The surface this binder covered had two parts: a loop at the very start of the target's chain, and a nearby helix whose face mixed small side chains with larger ones. The target was a GAF domain-containing protein from the Terrabacteria group, and the binder was a 73-residue minibinder. All the structures and outcomes here were predicted by a structural model, so they are plausible but untested.

Target sequence: MFQPFPKSKNIEDNFKLLFQAQSGLLAAEQDRLATLANMSALLNYFLDDINWVGFYLLDTNNPDTLLLGPFQGLPACTRIAIGKGVCGTAAAQNQTLNIADVHQFPGHIACDANSRSELVVPLVENHKVIGVLDIDAPITARFSAAEQTYIEEFVAKLMNQLAAENEVPA

Starting binder: RLTEAERRVLRLASYDPAAFIRSRPPTDELLLVYFMADFLRMRAEGLGDERRAEALRRLVEVAREELERRRRQ

At the outset, the binder's third helix lay against the target helix from Leu17 to Ala28 and also reached Phe5 in the loop. Its fourth helix met that loop between Gln3 and Pro6. Each design was made from the best so far, which we'll call the reference, and was compared with it.

## Design 1: L32F, Y34F, D38N

Three swaps in the third helix, L32F, Y34F and D38N, together ranked higher than the start. Where Leu32 had touched only target Ser23, the broader Phe32 also covered Gly24 and Ala27. Phe34 stayed on target Phe5. Asp38 had lacked a steady partner, whereas Asn38 lay against target Phe2 and Gln3 and hydrogen-bonded to the Gln3 backbone. Binder Asp28 lost its backbone bond to target Gln20. No single swap could take the credit, and all three entered the reference.

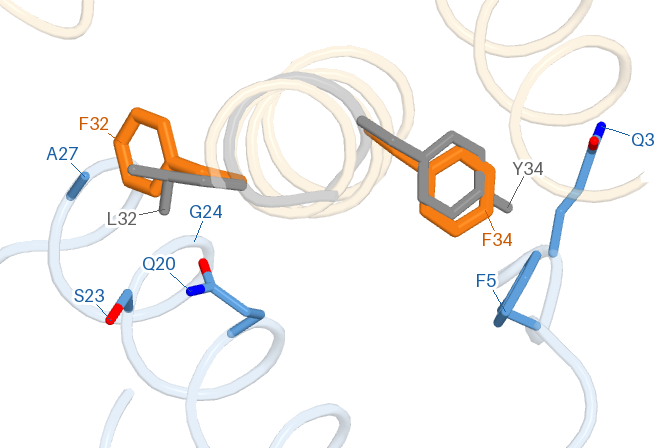
L32F and Y34F near target Phe5, Ser23, Gly24 and Ala27, with old side chains gray, new ones orange and target residues blue. The close-ups each come from a single predicted structure, whose polar contacts are dashed; the text follows the consensus of the predictions, so the two can differ.

## Design 2: F39Y

F39Y ranked lower and was dropped. In the reference, Phe39 rested against target Phe2, Gly24 and Leu25, spanning loop and helix. With tyrosine, the binder could not be placed reliably. One possible reason was that the added hydroxyl needed a hydrogen-bond partner in largely nonpolar surroundings.

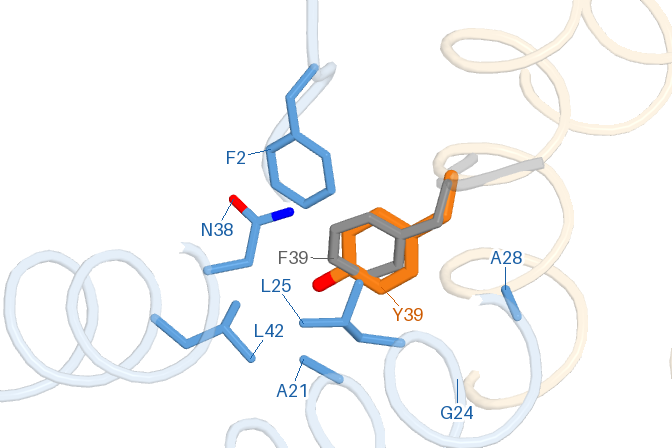
F39Y beside target Phe2, Gly24, Leu25 and Leu42.

## Design 3: F34I, F35I, M42R

Combining F34I, F35I and M42R gave a design that ranked far lower. Phe34 had contacted target Phe5; Phe35 had met target Phe2, Phe5, Gln20 and Ala21; and Met42 had covered target Met1 and Phe2. No dependable arrangement emerged for the variant. Losing two flat rings, putting a charge beside greasy residues, or both could have been responsible. The reference stood.

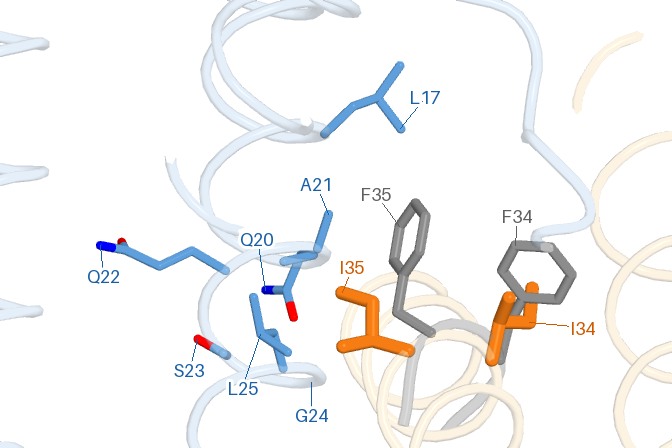
F35I and F34I laid onto the earlier design's pose, near target Leu17, Gln20, Ala21 and Gly24.

## Design 4: D28E, N38R

With D28E and N38R, the binder ranked far lower, and its position on the target became uncertain. Asp28 had only grazed target Gln20, while Asn38 had bonded to the backbone of target Gln3. That made the long, charged arginine the likelier culprit, although the swaps were not separated. Neither was kept.

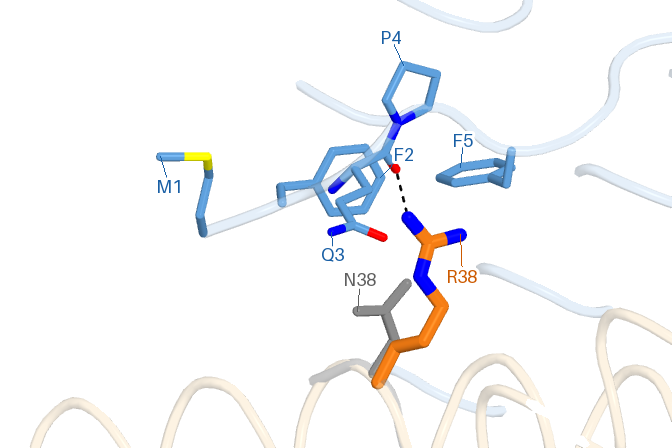
N38R alongside the target loop from Met1 to Phe5.

## Design 5: L31V

L31V ranked lower than the reference. Leu31, early in the third helix, had reached target Phe5, Leu17 and Gln20, and the valine version yielded no trustworthy placement. Valine is also hydrophobic, but it is shorter and less at home in a helix, so either reach or helix stability may have suffered. Leucine stayed.

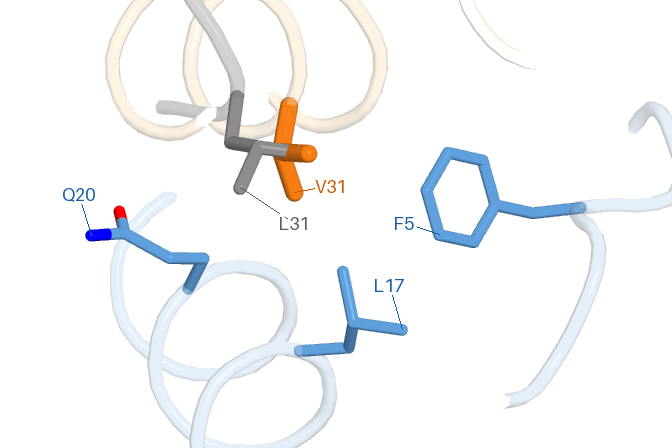
L31V with target Phe5, Leu17 and Gln20.

## Design 6: F39Y, M42Q

Pairing F39Y with M42Q produced a lower-ranking design, which was set aside. Tyr39 retained the phenylalanine's contacts with target Phe2, Gly24 and Leu25, and Gln42 retained the methionine's with target Met1 and Phe2. The contacts therefore did not explain the drop. Both swaps brought polar groups to a nonpolar patch, a possible cost that also fitted the result for F39Y alone.

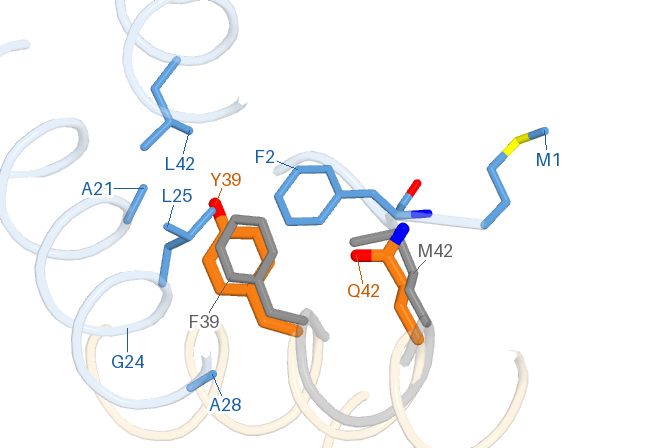
F39Y and M42Q near target Met1, Phe2, Gly24 and Leu25.

## Design 7: R41F

R41F ranked higher and became part of the reference. Arg41 had hydrogen-bonded to the backbone of target Met1, and the phenylalanine leaned against that residue instead. A ring beside methionine's nonpolar side chain was plausibly the better match. Elsewhere, binder Glu45 picked up a bond to the Met1 backbone, and binder Val60 met target Gln3. In exchange, binder Phe35 lost touch with target Phe5, and binder Arg71 lost a bond to the target Lys7 backbone.

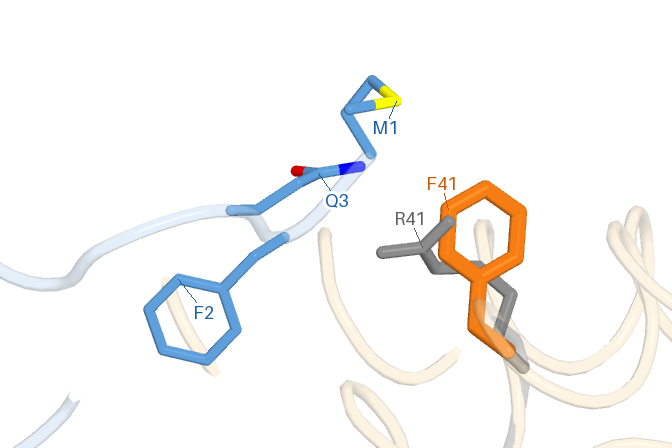
R41F beside target Met1, Phe2 and Gln3.

## Design 8: F35Y, M42I

The design carrying F35Y and M42I ranked far higher, and both swaps went forward. Tyr35 still met target Phe2, Gln20 and Ala21, and Ile42 still covered target Met1 and Phe2. The new contact was elsewhere, between binder Glu68 and target Phe5, and hardly accounted for so large a gain. A closer fit against the same partners was possible, but neither swap was tested alone.

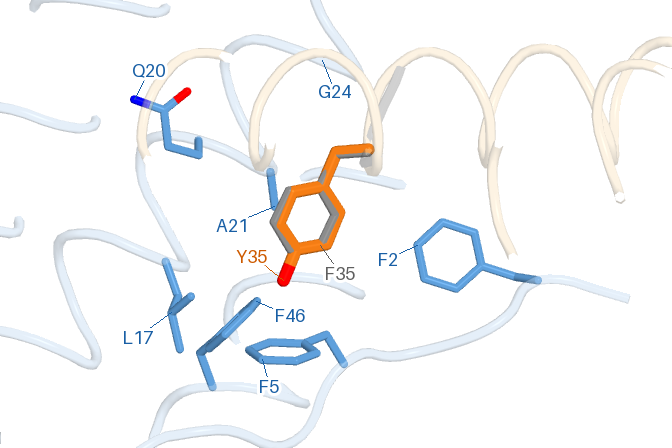
F35Y among target Phe2, Phe5, Gln20, Ala21 and Phe46.

## Design 9: N38Q

N38Q lengthened a side chain by one carbon and ranked far lower. Gln38 kept the asparagine's contacts with target Phe2 and Gln3, including the backbone bond, but its surroundings shifted. Binder Tyr35 left target Gln20 and bonded to the Phe5 backbone. Binder Arg64 engaged target Gln3 as Val60 lost it, and binder Arg71 lost its bond to target Pro6. The longer amide may have held its bond at the expense of the wider fit, and Asn38 remained.

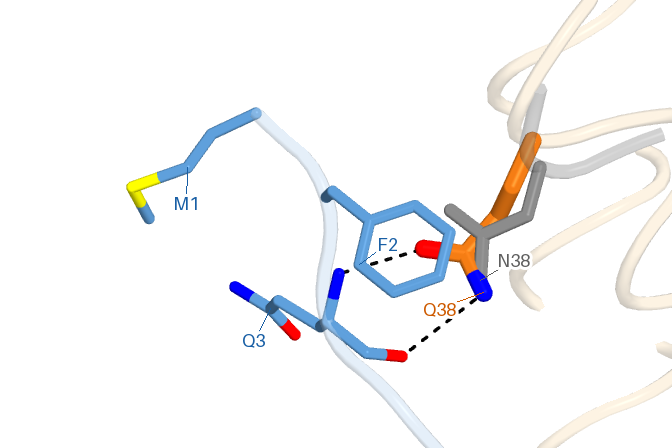
N38Q with target Met1, Phe2 and Gln3.

## Design 10: Y35I

After Y35I, the design ranked far lower and had no reliable placement. Tyr35 had bridged target Phe2 in the loop and Gln20 and Ala21 in the helix. A short, branched side chain probably could not fill that space as a ring did. Both designs containing Ile35 were consistent with this reading, and the reference kept its tyrosine.

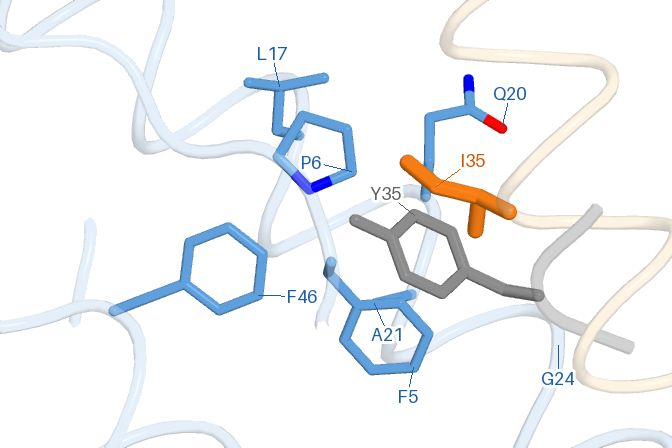
Y35I near target Phe5, Leu17, Gln20, Ala21 and Phe46.

## Design 11: M36Q

M36Q ranked lower and was not retained. Met36 had stretched across target Gly24, Ala27 and Ala28. Glutamine kept the first two and added a hydrogen bond to the Ala27 backbone, but lost Ala28. On these small residues, nonpolar coverage seemed worth more than the extra bond, perhaps because an amide must give up water to make one.

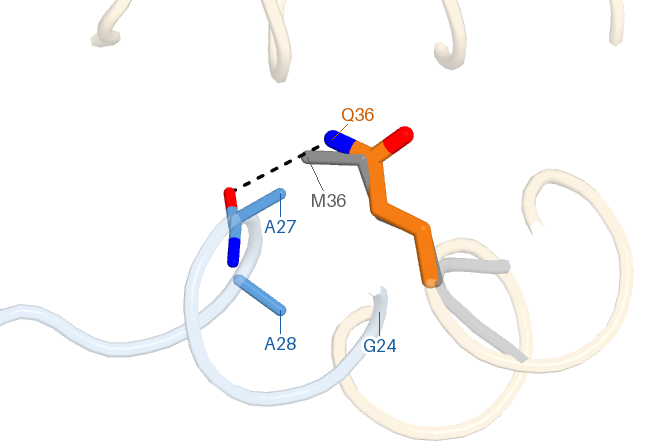
M36Q against target Gly24, Ala27 and Ala28.

## Design 12: F32Y

With F32Y, the binder ranked lower, so Phe32 stayed. Either ring lay over target Ser23, Gly24 and Ala27, which left no explanation in the contacts. The hydroxyl gained no hydrogen bond to the target that might have offset its added polarity.

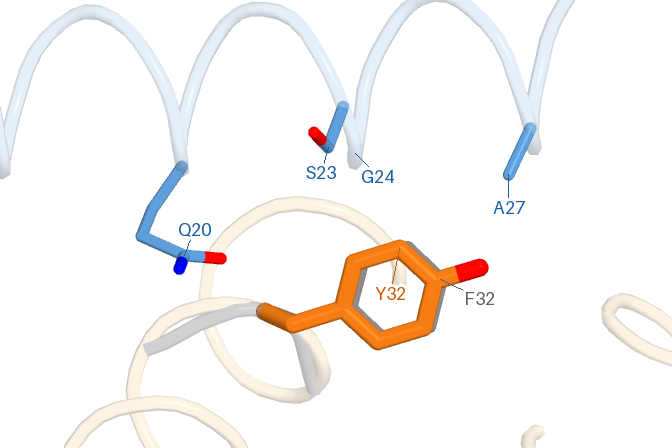
F32Y beside target Gln20, Ser23, Gly24 and Ala27.

## Design 13: F41Y

F41Y ranked about level with the reference, which kept Phe41. Tyrosine preserved the ring's contact with target Met1 and added a hydrogen bond to its backbone. Since arginine had also offered such a bond and ranked below phenylalanine, the ring appeared to be the useful feature here.

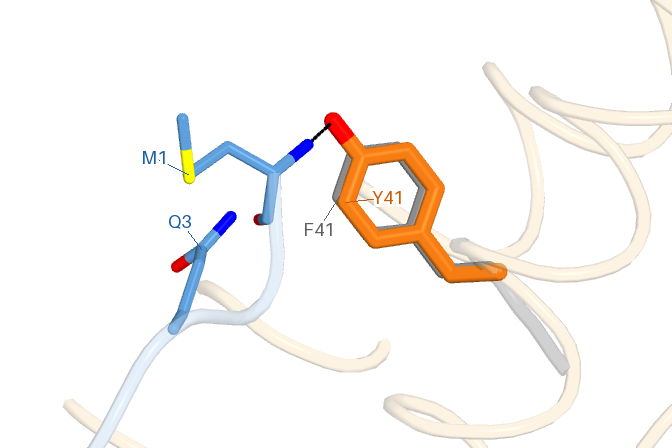
F41Y next to target Met1 and Gln3.

## Design 14: N38D

N38D restored the starting residue and ranked far lower. Aspartate still touched target Phe2 and bonded to the Gln3 backbone, but no longer nestled against Gln3. Binder Arg64 engaged that residue as Val60 left it, while binder Phe41 lost target Met1 and Arg71 lost its bond to target Pro6. Aspartate and asparagine are nearly the same size, so this single swap suggested that the loop preferred a neutral amide to a negative charge. Asn38 was kept.

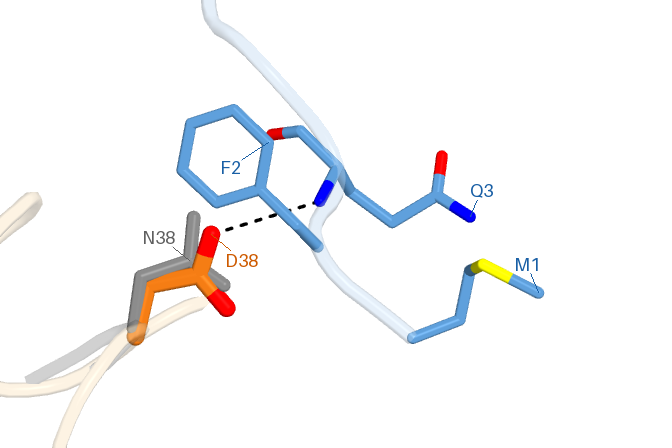
N38D near target Met1, Phe2 and Gln3.

## Design 15: L31N, M36L, E45I

Together, L31N, M36L and E45I ranked far lower, and none went forward. Leu31 had touched target Leu17 and Gln20, Met36 had covered target Gly24, Ala27 and Ala28, and Glu45 had bonded to the target Met1 backbone. The variant could not be positioned with confidence. A shorter, polar residue at 31, branching at 36 and the loss of a bonding side chain at 45 were all possible causes.

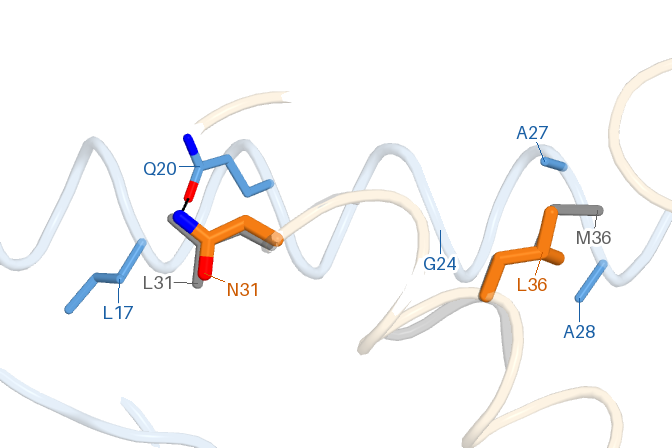
M36L and L31N along target Leu17, Gln20, Gly24, Ala27 and Ala28.

## Design 16: E68I

E68I, in the fourth helix, ranked higher and joined the reference. Glutamate and isoleucine both contacted target Phe5, so the partner was unchanged. The likely difference was chemical, with a hydrocarbon side chain suiting that aromatic ring better than a charged one.

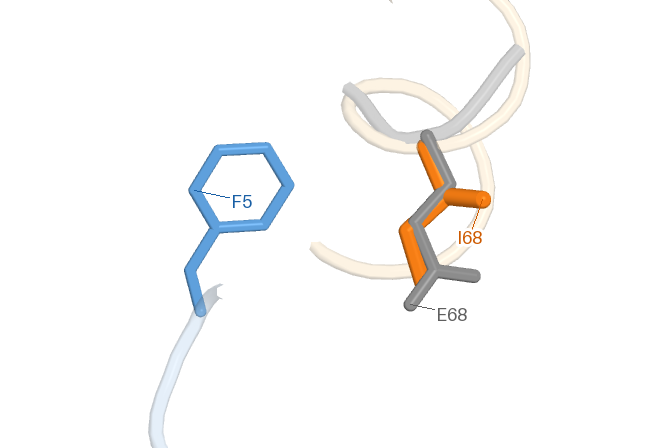
E68I beside target Phe5.

## What the target wanted

Design 16 was the best overall and ranked far higher than the start, with a confidently predicted interface. It carried L32F, Y34F, F35Y, D38N, R41F, M42I and E68I.

Final binder: RLTEAERRVLRLASYDPAAFIRSRPPTDELLFVFYMANFLFIRAEGLGDERRAEALRRLVEVAREELIRRRRQ

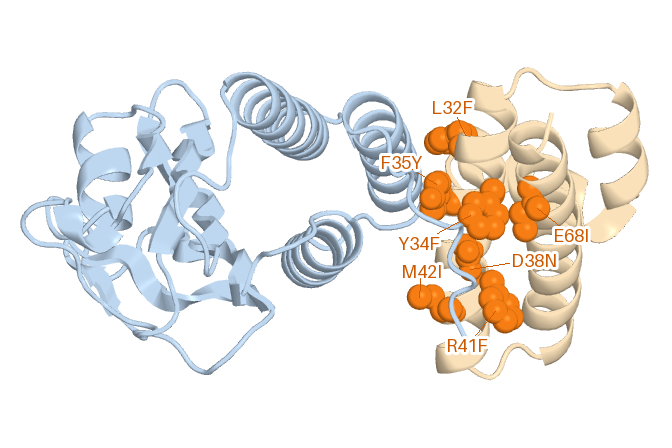
The whole final complex, with the target pale blue, the binder pale orange and side chains that differ from the start as orange spheres.

Along the target helix, the predictions favored broad, mostly nonpolar coverage: binder Leu31 reaching target Leu17 and Gln20, and binder Phe32 and Met36 lying over the small residues from target Ser23 to Ala28. Between helix and loop they favored aromatic rings, with binder Tyr35 and Phe39 both meeting target Phe2.

At the target loop, they favored a short, neutral amide at binder position 38, bonded to the backbone of target Gln3. Around it they favored hydrophobic side chains, with binder Phe41 and Ile42 on target Met1, and binder Phe34, Leu67 and Ile68 on target Phe5. The gain from Tyr35 and Ile42 was seen only as a pair. Binder Arg43, Glu45, Arg64 and Arg71 supplied further hydrogen bonds to the target backbone.

The changes to avoid in the binder, according to these predictions, were shortening the side chain at 31, removing the ring at 35, adding length or charge at 38, and adding polarity at 32, 36 or 39. An extra hydrogen bond, at either 36 or 41, was not enough to make a design rank higher.